# Reviewing nanobody mutations against a DUF2283 domain-containing protein

The target is a DUF2283 domain-containing protein from Deltaproteobacteria bacterium. All structures and binding outcomes here are computed; nothing has been measured in the laboratory.

Target sequence: MAWTAELTNDPEKGYALCIDLWEGEEHRGRIERDATGELALRVYGETVVPAGWLAKLLTQAQDELINSGRGAR

Starting nanobody, the first parent, numbered sequentially along the chain: QVQLVESGGGLVQAGGSLRLSCAASGSISRFYVMGWYRQAPGKQRELVAAITSRGHTNYADSVKGRFTLSRDNAKNTVYLQMNSLKPEDTAVYYCNVTGGGEYWGQGTQVTVSS

The predicted pose of the binder on its target:
């Protein structure tokens, strides 16, 4: 199953920008800005994530969510 | 590099409808969210509606059931159908594309009179 990232807005956090992780059509996790202003990865269930793919995604998430300020609302 | 062209704003009476269009051109990341924000005088810019690269939509609570966001992928264009307009919807509406960069349109005025 192919892994994809989806940039989206979180209605539970005032539509703050976050990143959903998908394996095919299965929602496997979320990268978001946490209360301390750092990236947090939330994983749903027992999930094996391709490490190289995730490492590149986390670098992009730093820019999209933290450096830009868009992950804070 | 992405360019956004907005259209469809104007003056309308309360209860009326408007349809906004935003055409994106240039190199759009496959990792994007596109939609509309609005800003009324003296207020912060707020999300109105957005659609993700996978086609998922989000709406602000204040517009749910009245506004519908749709996308024409072949034209990289989003449409905001605004029904049952209220004076509180009066604002400048901005198209936005985010992902691999952040791009904004010039803004289009929507004015709803009672």
């Amino acid at each position: 199953m192919a892994w994809t990232a989806e940039l989206t807005n979180d209605p539970e956090k005032g539509y703050a920008l976050c990143i959903d992780l998908w394996e095919g059509e299965e929602h496997r996790g979320r990268i978001e800005r946490d209360a301390t202003g750092e990236l947090a990865l939330r994983v749903y269930g027992e999930t094996v994530v391709p490490a190289g793919w995730l490492a590149k995604l986390l670098t992009q998430a730093q820019d999209e969510l933290i450096n830009s300020g868009r992950g804070a609302r | 590099q992405v360019q956004l062209v907005e259209s469809g704003g104007g003056l309308v009476q309360a209860g009326g409808s408007l349809r906004l269009s935003c055409a994106a051109s240039g190199s759009i990341s496959r990792f994007y969210v596109m939609g509309w924000y609005r800003q009324a005088p003296g207020k912060q810019r707020e999300l109105v509606a957005a659609i993700t690269s996978r086609g998922h939509t989000n709406y602000a609570d204040s517009v749910k059931g009245r506004f519908t966001l749709s996308r024409d992928n072949a034209k990289n264009t989003v449409y905001l159908q605004m029904n049952s307009l209220k004076p509180e919807d009066t604002a400048v509406y901005y198209c936005n594309v985010t992902g691999g960069g952040e791009y904004w349109g010039q803004g289009t005025q929507v004015t709803v009179s009672s």

## Round 1: Phe31Val

This mutation shortens an aromatic side chain in the nanobody's CDR1. It is predicted to be damaging, so the starting design remains the parent. In the parent, Phe31 lies against a broad patch of the target: Ala5, Glu6, Leu7, Ile19, Gln60 and Glu64. Val31 keeps only Ala5 and Leu7. Valine is still hydrophobic but smaller, so the likely problem is lost coverage rather than wrong polarity.

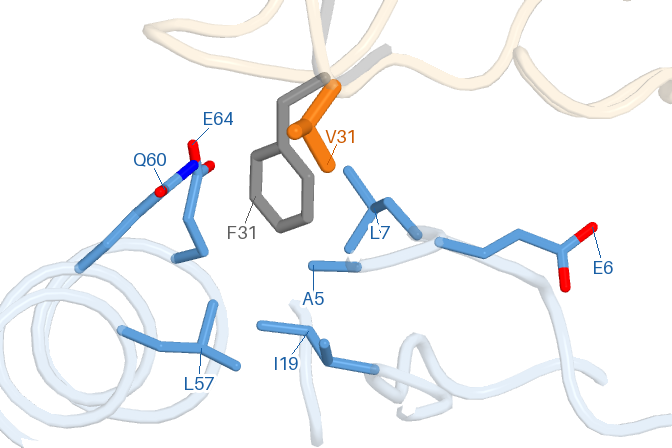
Phe31Val in close-up, with the old side chain in gray, the new one in orange and target residues including Ala5, Leu7, Ile19, Gln60 and Glu64 in blue. These views use one predicted model apiece and draw its polar contacts as dashes; the discussion ignores those that don't recur across predictions.

## Round 2: Gly99His

Here a CDR3 glycine gains a bulky, polar ring. Predicted affinity falls sharply, and the parent is unchanged. Gly99 makes only light contact with the target's Leu7 and Glu64. With His99, the model no longer settles on a reliable placement, so no new contacts can be read. A plausible reason is size: glycine has no side chain, and the space beside it may not admit an imidazole ring.

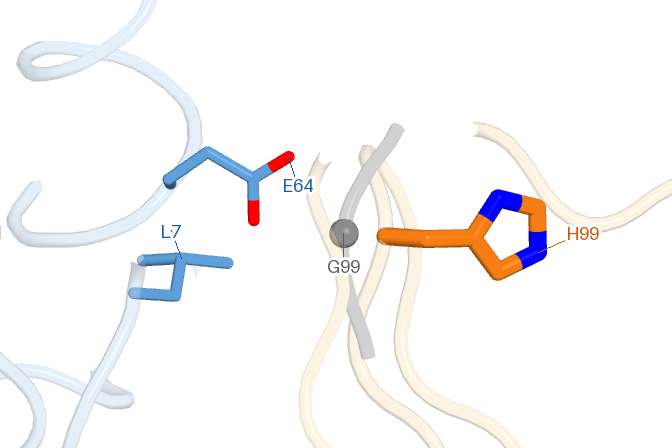
Gly99His in close-up, beside the target's Leu7 and Glu64.

## Round 3: Asn96Gln

Asn96 sits in CDR3, and glutamine lengthens it by one carbon while keeping the same amide group. The mutation is disfavored by the calculation, by a plain margin, and the parent stays. Neither Asn96 nor Gln96 holds a steady contact with the target, so the interface offers no explanation. The result is a caution about position 96, not evidence of a lost interaction.

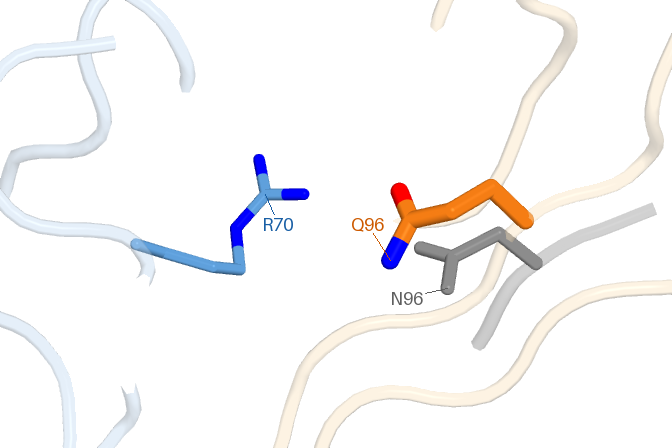
Asn96Gln in close-up, with the target's Arg70 drawn nearby.

## Round 4: Phe31Ala

Position 31 in CDR1 returns, this time cut back to a single methyl group. The predicted loss is large, and Phe31 remains in the parent. The aromatic ring covers Ala5, Glu6, Leu7, Ile19, Gln60 and Glu64 on the target; with Ala31 the modelled complex has no dependable arrangement. Alanine is smaller still than valine, which also does poorly here, so both results fit a need for hydrophobic bulk.

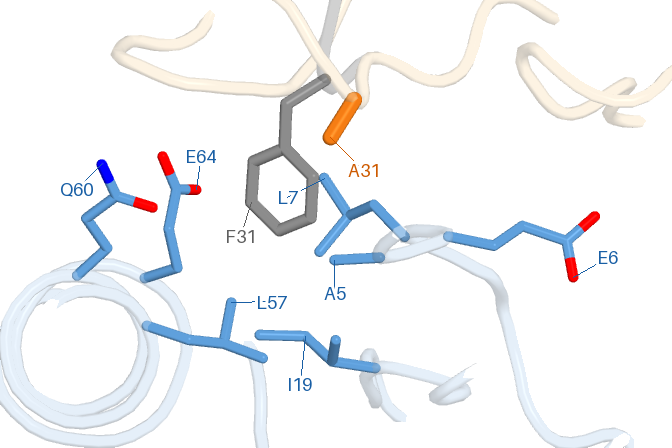
Phe31Ala in close-up, against the target's Ala5, Glu6, Leu7, Ile19, Gln60 and Glu64.

## Round 5: Tyr32Trp, Val33Leu and Thr52Val

Two CDR1 mutations are combined with one in CDR2. Together they are predicted to be strongly damaging, and none is carried forward. Residue 32 grazes the target's Leu7 as either tyrosine or tryptophan. Leu33 keeps the parent's contact with Leu7 and adds Thr8. Val52 still rests against Glu6 and Thr8 but loses the hydrogen bond that Thr52 makes to Glu6.

That lost bond may contribute, since valine has no hydroxyl group. The three mutations are never separated, however, so the blame cannot be assigned.

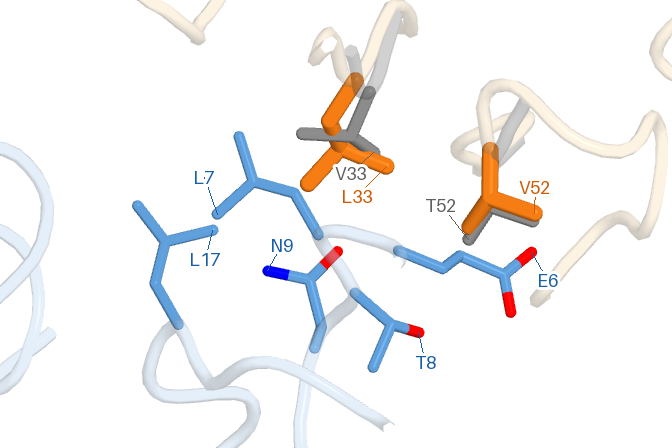
Val33Leu and Thr52Val in close-up, near the target's Glu6, Leu7 and Thr8.

## Round 6: Phe31Leu, Asn58Ser and Gly99Ser

This set touches CDR1, CDR2 and CDR3 at once. The modelled interface deteriorates, though less severely than in the previous round, and the parent holds. Leu31 retains Ala5, Glu6, Leu7 and Gln60 on the target but gives up Ile19 and Glu64. Asn58 hydrogen-bonds through its side chain to Thr8 and to the backbone of Asn9; Ser58 has no steady contact. Ser99 only grazes Glu64, without the light touch on Leu7 that Gly99 has.

The shorter serine at 58 may not reach the target as asparagine does, but the combined result cannot show how much each mutation matters.

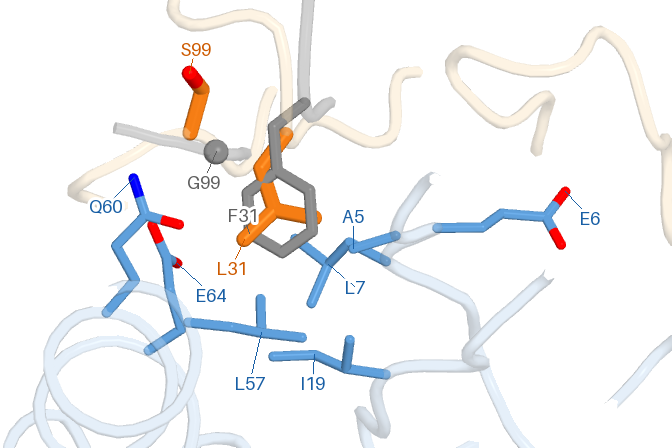
Phe31Leu and Gly99Ser in close-up, around the target's Ala5, Leu7, Ile19, Gln60 and Glu64.

## Round 7: Gly101Arg

A long, positively charged side chain replaces a CDR3 glycine. The mutation is predicted to be tolerated, with no meaningful change, and is not carried forward. Neither Gly101 nor Arg101 has a steady contact with the target. Arginine probably points away from the interface, which would explain why so large a change in size and charge matters so little.

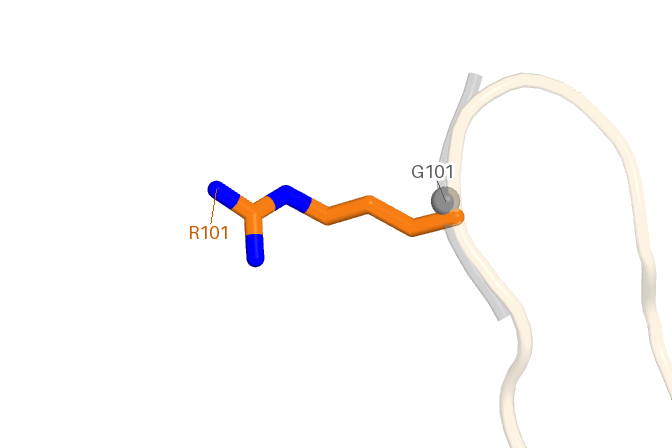
Gly101Arg in close-up, with no target residue near enough to be drawn.

## Round 8: Tyr59Phe

This CDR2 mutation removes a hydroxyl group and keeps the aromatic ring. Predicted affinity is essentially unchanged, and Tyr59 stays in the parent. In both versions, the nanobody's own backbone at position 59 hydrogen-bonds to the target's Tyr15. Since that bond does not use the side chain, the hydroxyl appears dispensable.

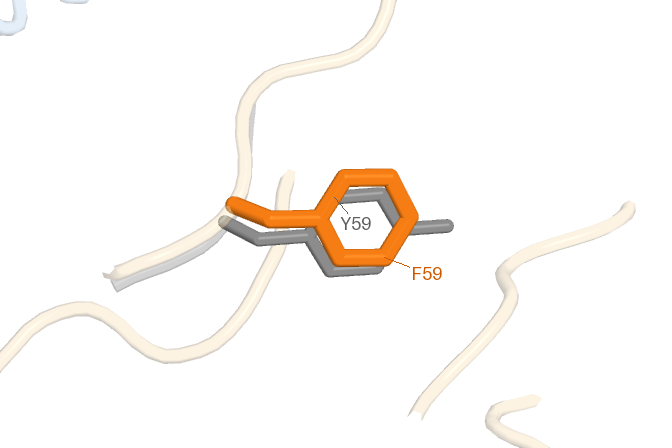
Tyr59Phe in close-up, with no target residue near enough to be drawn.

## Round 9: Thr52Glu

A small, neutral CDR2 side chain becomes a longer, negatively charged one. The calculation predicts a severe loss, so Thr52 is kept. Thr52 hydrogen-bonds to the target's Glu6 and rests against Glu6 and Thr8. Glu52 has no reliable modelled placement. Charge offers a simple explanation: a second acidic group beside Glu6 would tend to be repelled.

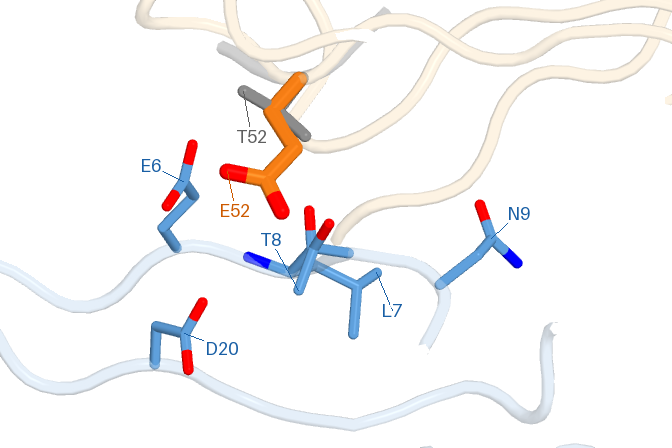
Thr52Glu laid onto the earlier design's pose, beside the target's Glu6, Leu7 and Thr8.

## Round 10: Tyr59Thr

Position 59 in CDR2 now loses its aromatic ring altogether. The mutation is predicted to be advantageous, and the design carrying Thr59 becomes the new parent. The listed contact is the same as before: a hydrogen bond from the nanobody's backbone to the target's Tyr15. The contacts therefore don't account for the gain. They show only that neither the ring nor its hydroxyl is needed for this bond.

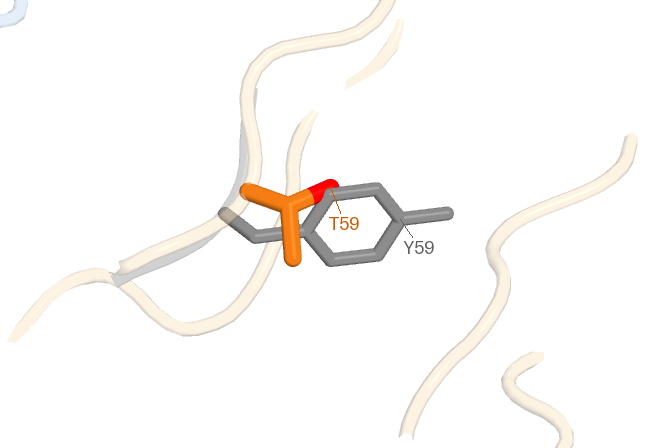
Tyr59Thr in close-up, with no target residue near enough to be drawn.

## Round 11: Arg54Ser, Gly100Arg and Gly101Asn

One CDR2 mutation joins two in CDR3, all on the Thr59 parent. The set is predicted to be highly damaging, and that parent remains. Arg54 is richly connected: it hydrogen-bonds to the target's Thr4 and to the backbone of Gly24, forms a salt bridge with Glu25, and lies against Glu6 and Trp22. The backbone of Gly100 hydrogen-bonds to Glu64, while Gly101 makes light contact with Arg70.

None of the three replacements has a trustworthy placement. Several contacts are put at risk together, so the result doesn't reveal which mutation is responsible.

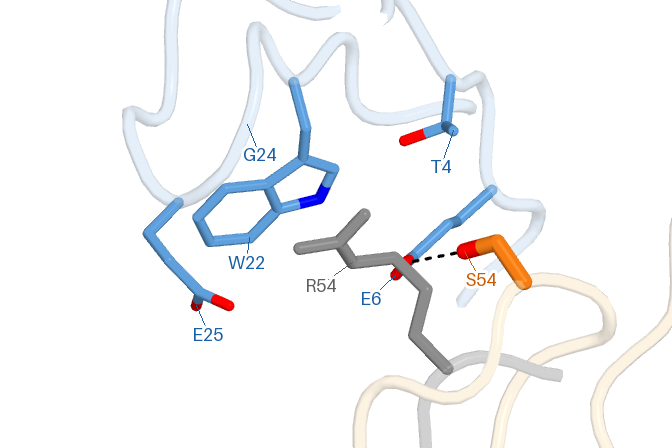
Arg54Ser in close-up, with the target's Thr4, Glu6, Trp22, Gly24 and Glu25.

## Round 12: Phe31Leu, Arg54Gly and Asn58Leu

This round changes one CDR1 residue and two in CDR2. The combination is favored by the calculation, a plain predicted gain, and all three mutations enter the new parent alongside Thr59. Leu31 keeps Ala5, Glu6, Leu7, Ile19 and Gln60 on the target, losing only Glu64. Gly54 gives up Arg54's whole network, including the salt bridge to Glu25, but its backbone hydrogen-bonds to Glu6. Leu58 trades Asn58's hydrogen bonds to Thr8 and Asn9 for nonpolar contact with Asn9 and Tyr15.

Elsewhere, Val33 gains Thr8 and the backbone of Gly99 gains a hydrogen bond to Glu64, while Thr59 loses its bond to Tyr15 and Thr98 its contact with Arg70. Leucine's hydrophobic fit beside the ring of Tyr15 may help, but the gain belongs to the set.

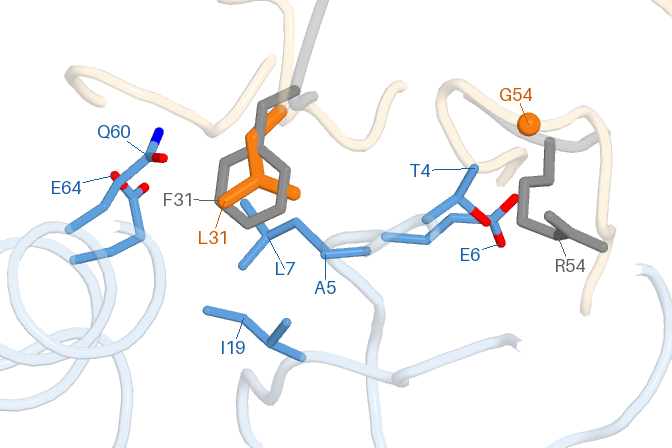
Phe31Leu and Arg54Gly in close-up, among the target's Thr4, Ala5, Glu6, Leu7, Ile19, Gln60 and Glu64.

## Round 13: Gly100Tyr

A large aromatic side chain replaces a glycine in CDR3. Predicted affinity drops steeply, and Gly100 is retained. In the parent, this residue's backbone hydrogen-bonds to the target's Glu64. Tyr100 has no dependable modelled placement, so that bond can no longer be counted on. The added bulk is the likely difficulty, as there may be little room beside the backbone here.

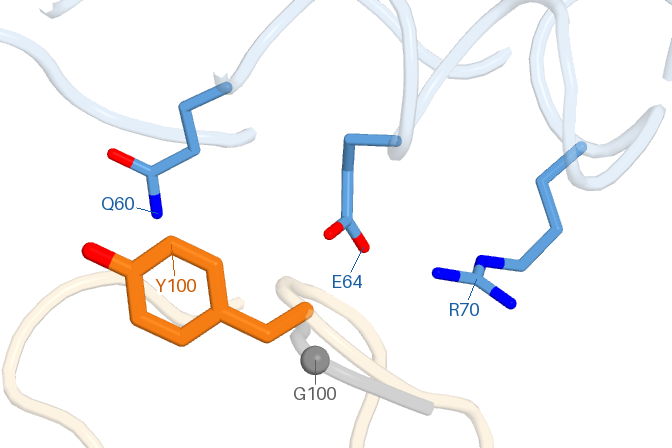
Gly100Tyr laid onto the earlier design's pose, near the target's Gln60, Glu64 and Arg70.

## Round 14: Leu31Asn, Gly54Trp and Gly101Asn

Three loops change together: CDR1 gains a polar side chain, CDR2 a large aromatic one and CDR3 an amide. A large predicted loss follows, and the parent is unchanged. Leu31 covers the target's Ala5, Glu6, Leu7, Ile19 and Gln60; the backbone of Gly54 hydrogen-bonds to Glu6; Gly101 lightly touches Glu64 and Arg70. No replacement is placed with confidence.

Asparagine is a poor match for the nonpolar part of the surface under position 31, which may contribute, but the shares of the three mutations remain unknown.

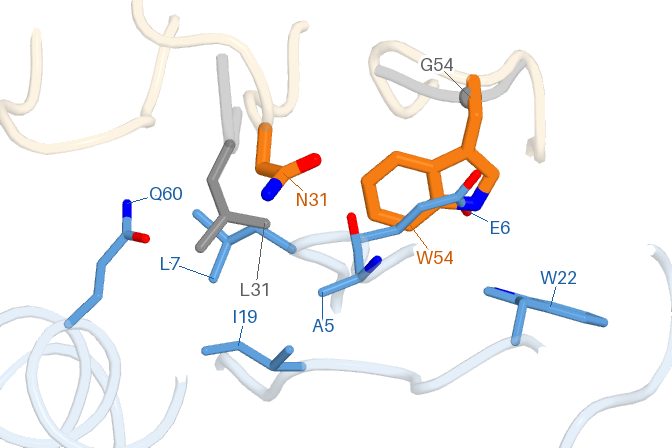
Leu31Asn and Gly54Trp laid onto the earlier design's pose, with the target's Ala5, Glu6, Leu7, Ile19, Trp22 and Gln60.

## Round 15: Gly54Lys

At position 54 in CDR2, glycine gives way to a long, positively charged side chain. The mutation is predicted to be damaging, by a plain margin, and Gly54 stays. On paper Lys54 looks well connected: it hydrogen-bonds to the target's Thr4 and lies against Glu6 and Trp22, and Thr98 regains Arg70. Against that, the backbone bonds from Gly54 to Glu6 and from Gly99 to Glu64 both disappear. Those losses may outweigh the gains, though the contact list alone cannot settle it.

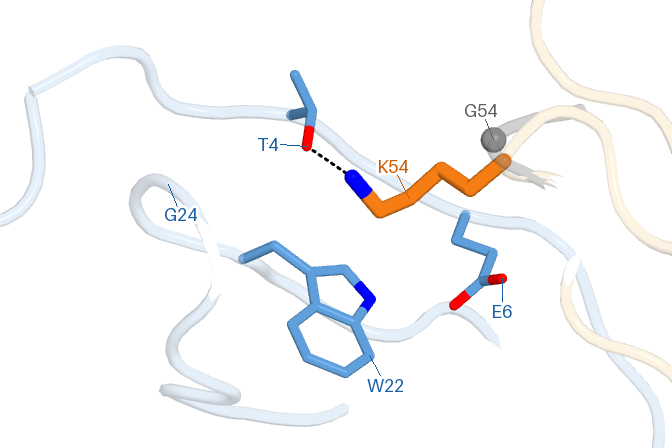
Gly54Lys in close-up, beside the target's Thr4, Glu6, Trp22 and Gly24.

## Round 16: Leu31Thr

The CDR1 leucine becomes a smaller side chain with a hydroxyl group. The calculation strongly disfavors it, and Leu31 remains in the parent. Leucine's contacts with Ala5, Glu6, Leu7, Ile19 and Gln60 on the target give way to an arrangement the model cannot place reliably. Threonine offers less hydrophobic surface, which fits the losses seen with valine and alanine in place of phenylalanine.

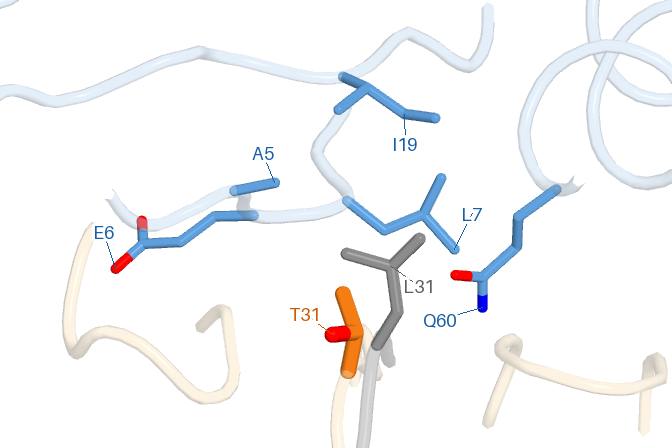
Leu31Thr laid onto the earlier design's pose, against the target's Ala5, Glu6, Leu7, Ile19 and Gln60.

## The final design

The best design overall is the parent from round 12, carrying Phe31Leu, Arg54Gly, Asn58Leu and Tyr59Thr. Its predicted improvement over the starting nanobody is large, while confidence in its modelled interface is moderate.

Final nanobody sequence: QVQLVESGGGLVQAGGSLRLSCAASGSISRLYVMGWYRQAPGKQRELVAAITSGGHTLTADSVKGRFTLSRDNAKNTVYLQMNSLKPEDTAVYYCNVTGGGEYWGQGTQVTVSS

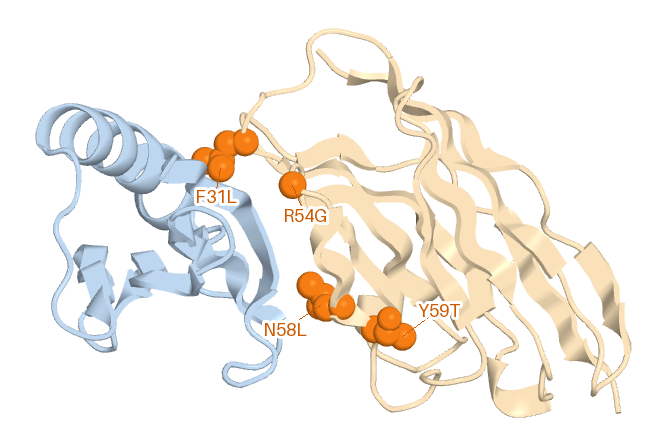
The whole final complex, with the target in pale blue, the nanobody in pale orange and the side chains that differ from the start as orange spheres.

## What this target wants from a binder

The predictions favor a sizeable hydrophobic side chain at position 31, facing the target's Ala5, Leu7 and Ile19. Phenylalanine and leucine both appear in successful parents; valine, alanine and threonine each lose when tested alone. Val33 supports this region through Leu7 and Thr8.

At position 52, a small side chain able to hydrogen-bond to Glu6 is favored, and an acidic one is best avoided. Valine's effect there is unresolved. Position 54 favors glycine over lysine in the final design, even though the starting arginine makes many contacts. Leucine at 58 suits Asn9 and Tyr15 in the model, but its benefit is seen only in combination. Threonine is favored at 59 for reasons the contacts don't show.

In CDR3, the predictions support keeping Gly99 and Gly100, whose backbones hydrogen-bond to Glu64 in the final model. Histidine at 99 and tyrosine at 100 are each strongly disfavored. Position 101 tolerates arginine in the starting design, while asparagine there appears only in losing combinations. Asn96 is best left alone, though its role is unclear.

Other modelled contacts come from residues no round changes: Leu47 with Asn9 and Tyr15, His56 with Glu6 and Trp22, Thr98 with Leu17, and Glu102 with Arg70 and, through a salt bridge, Arg73. They are reasonable to preserve, but their importance is untested even by calculation. More broadly, a longer contact list is no guarantee of a better predicted binder: Arg54 and Lys54 both reach more of the target than Gly54 does.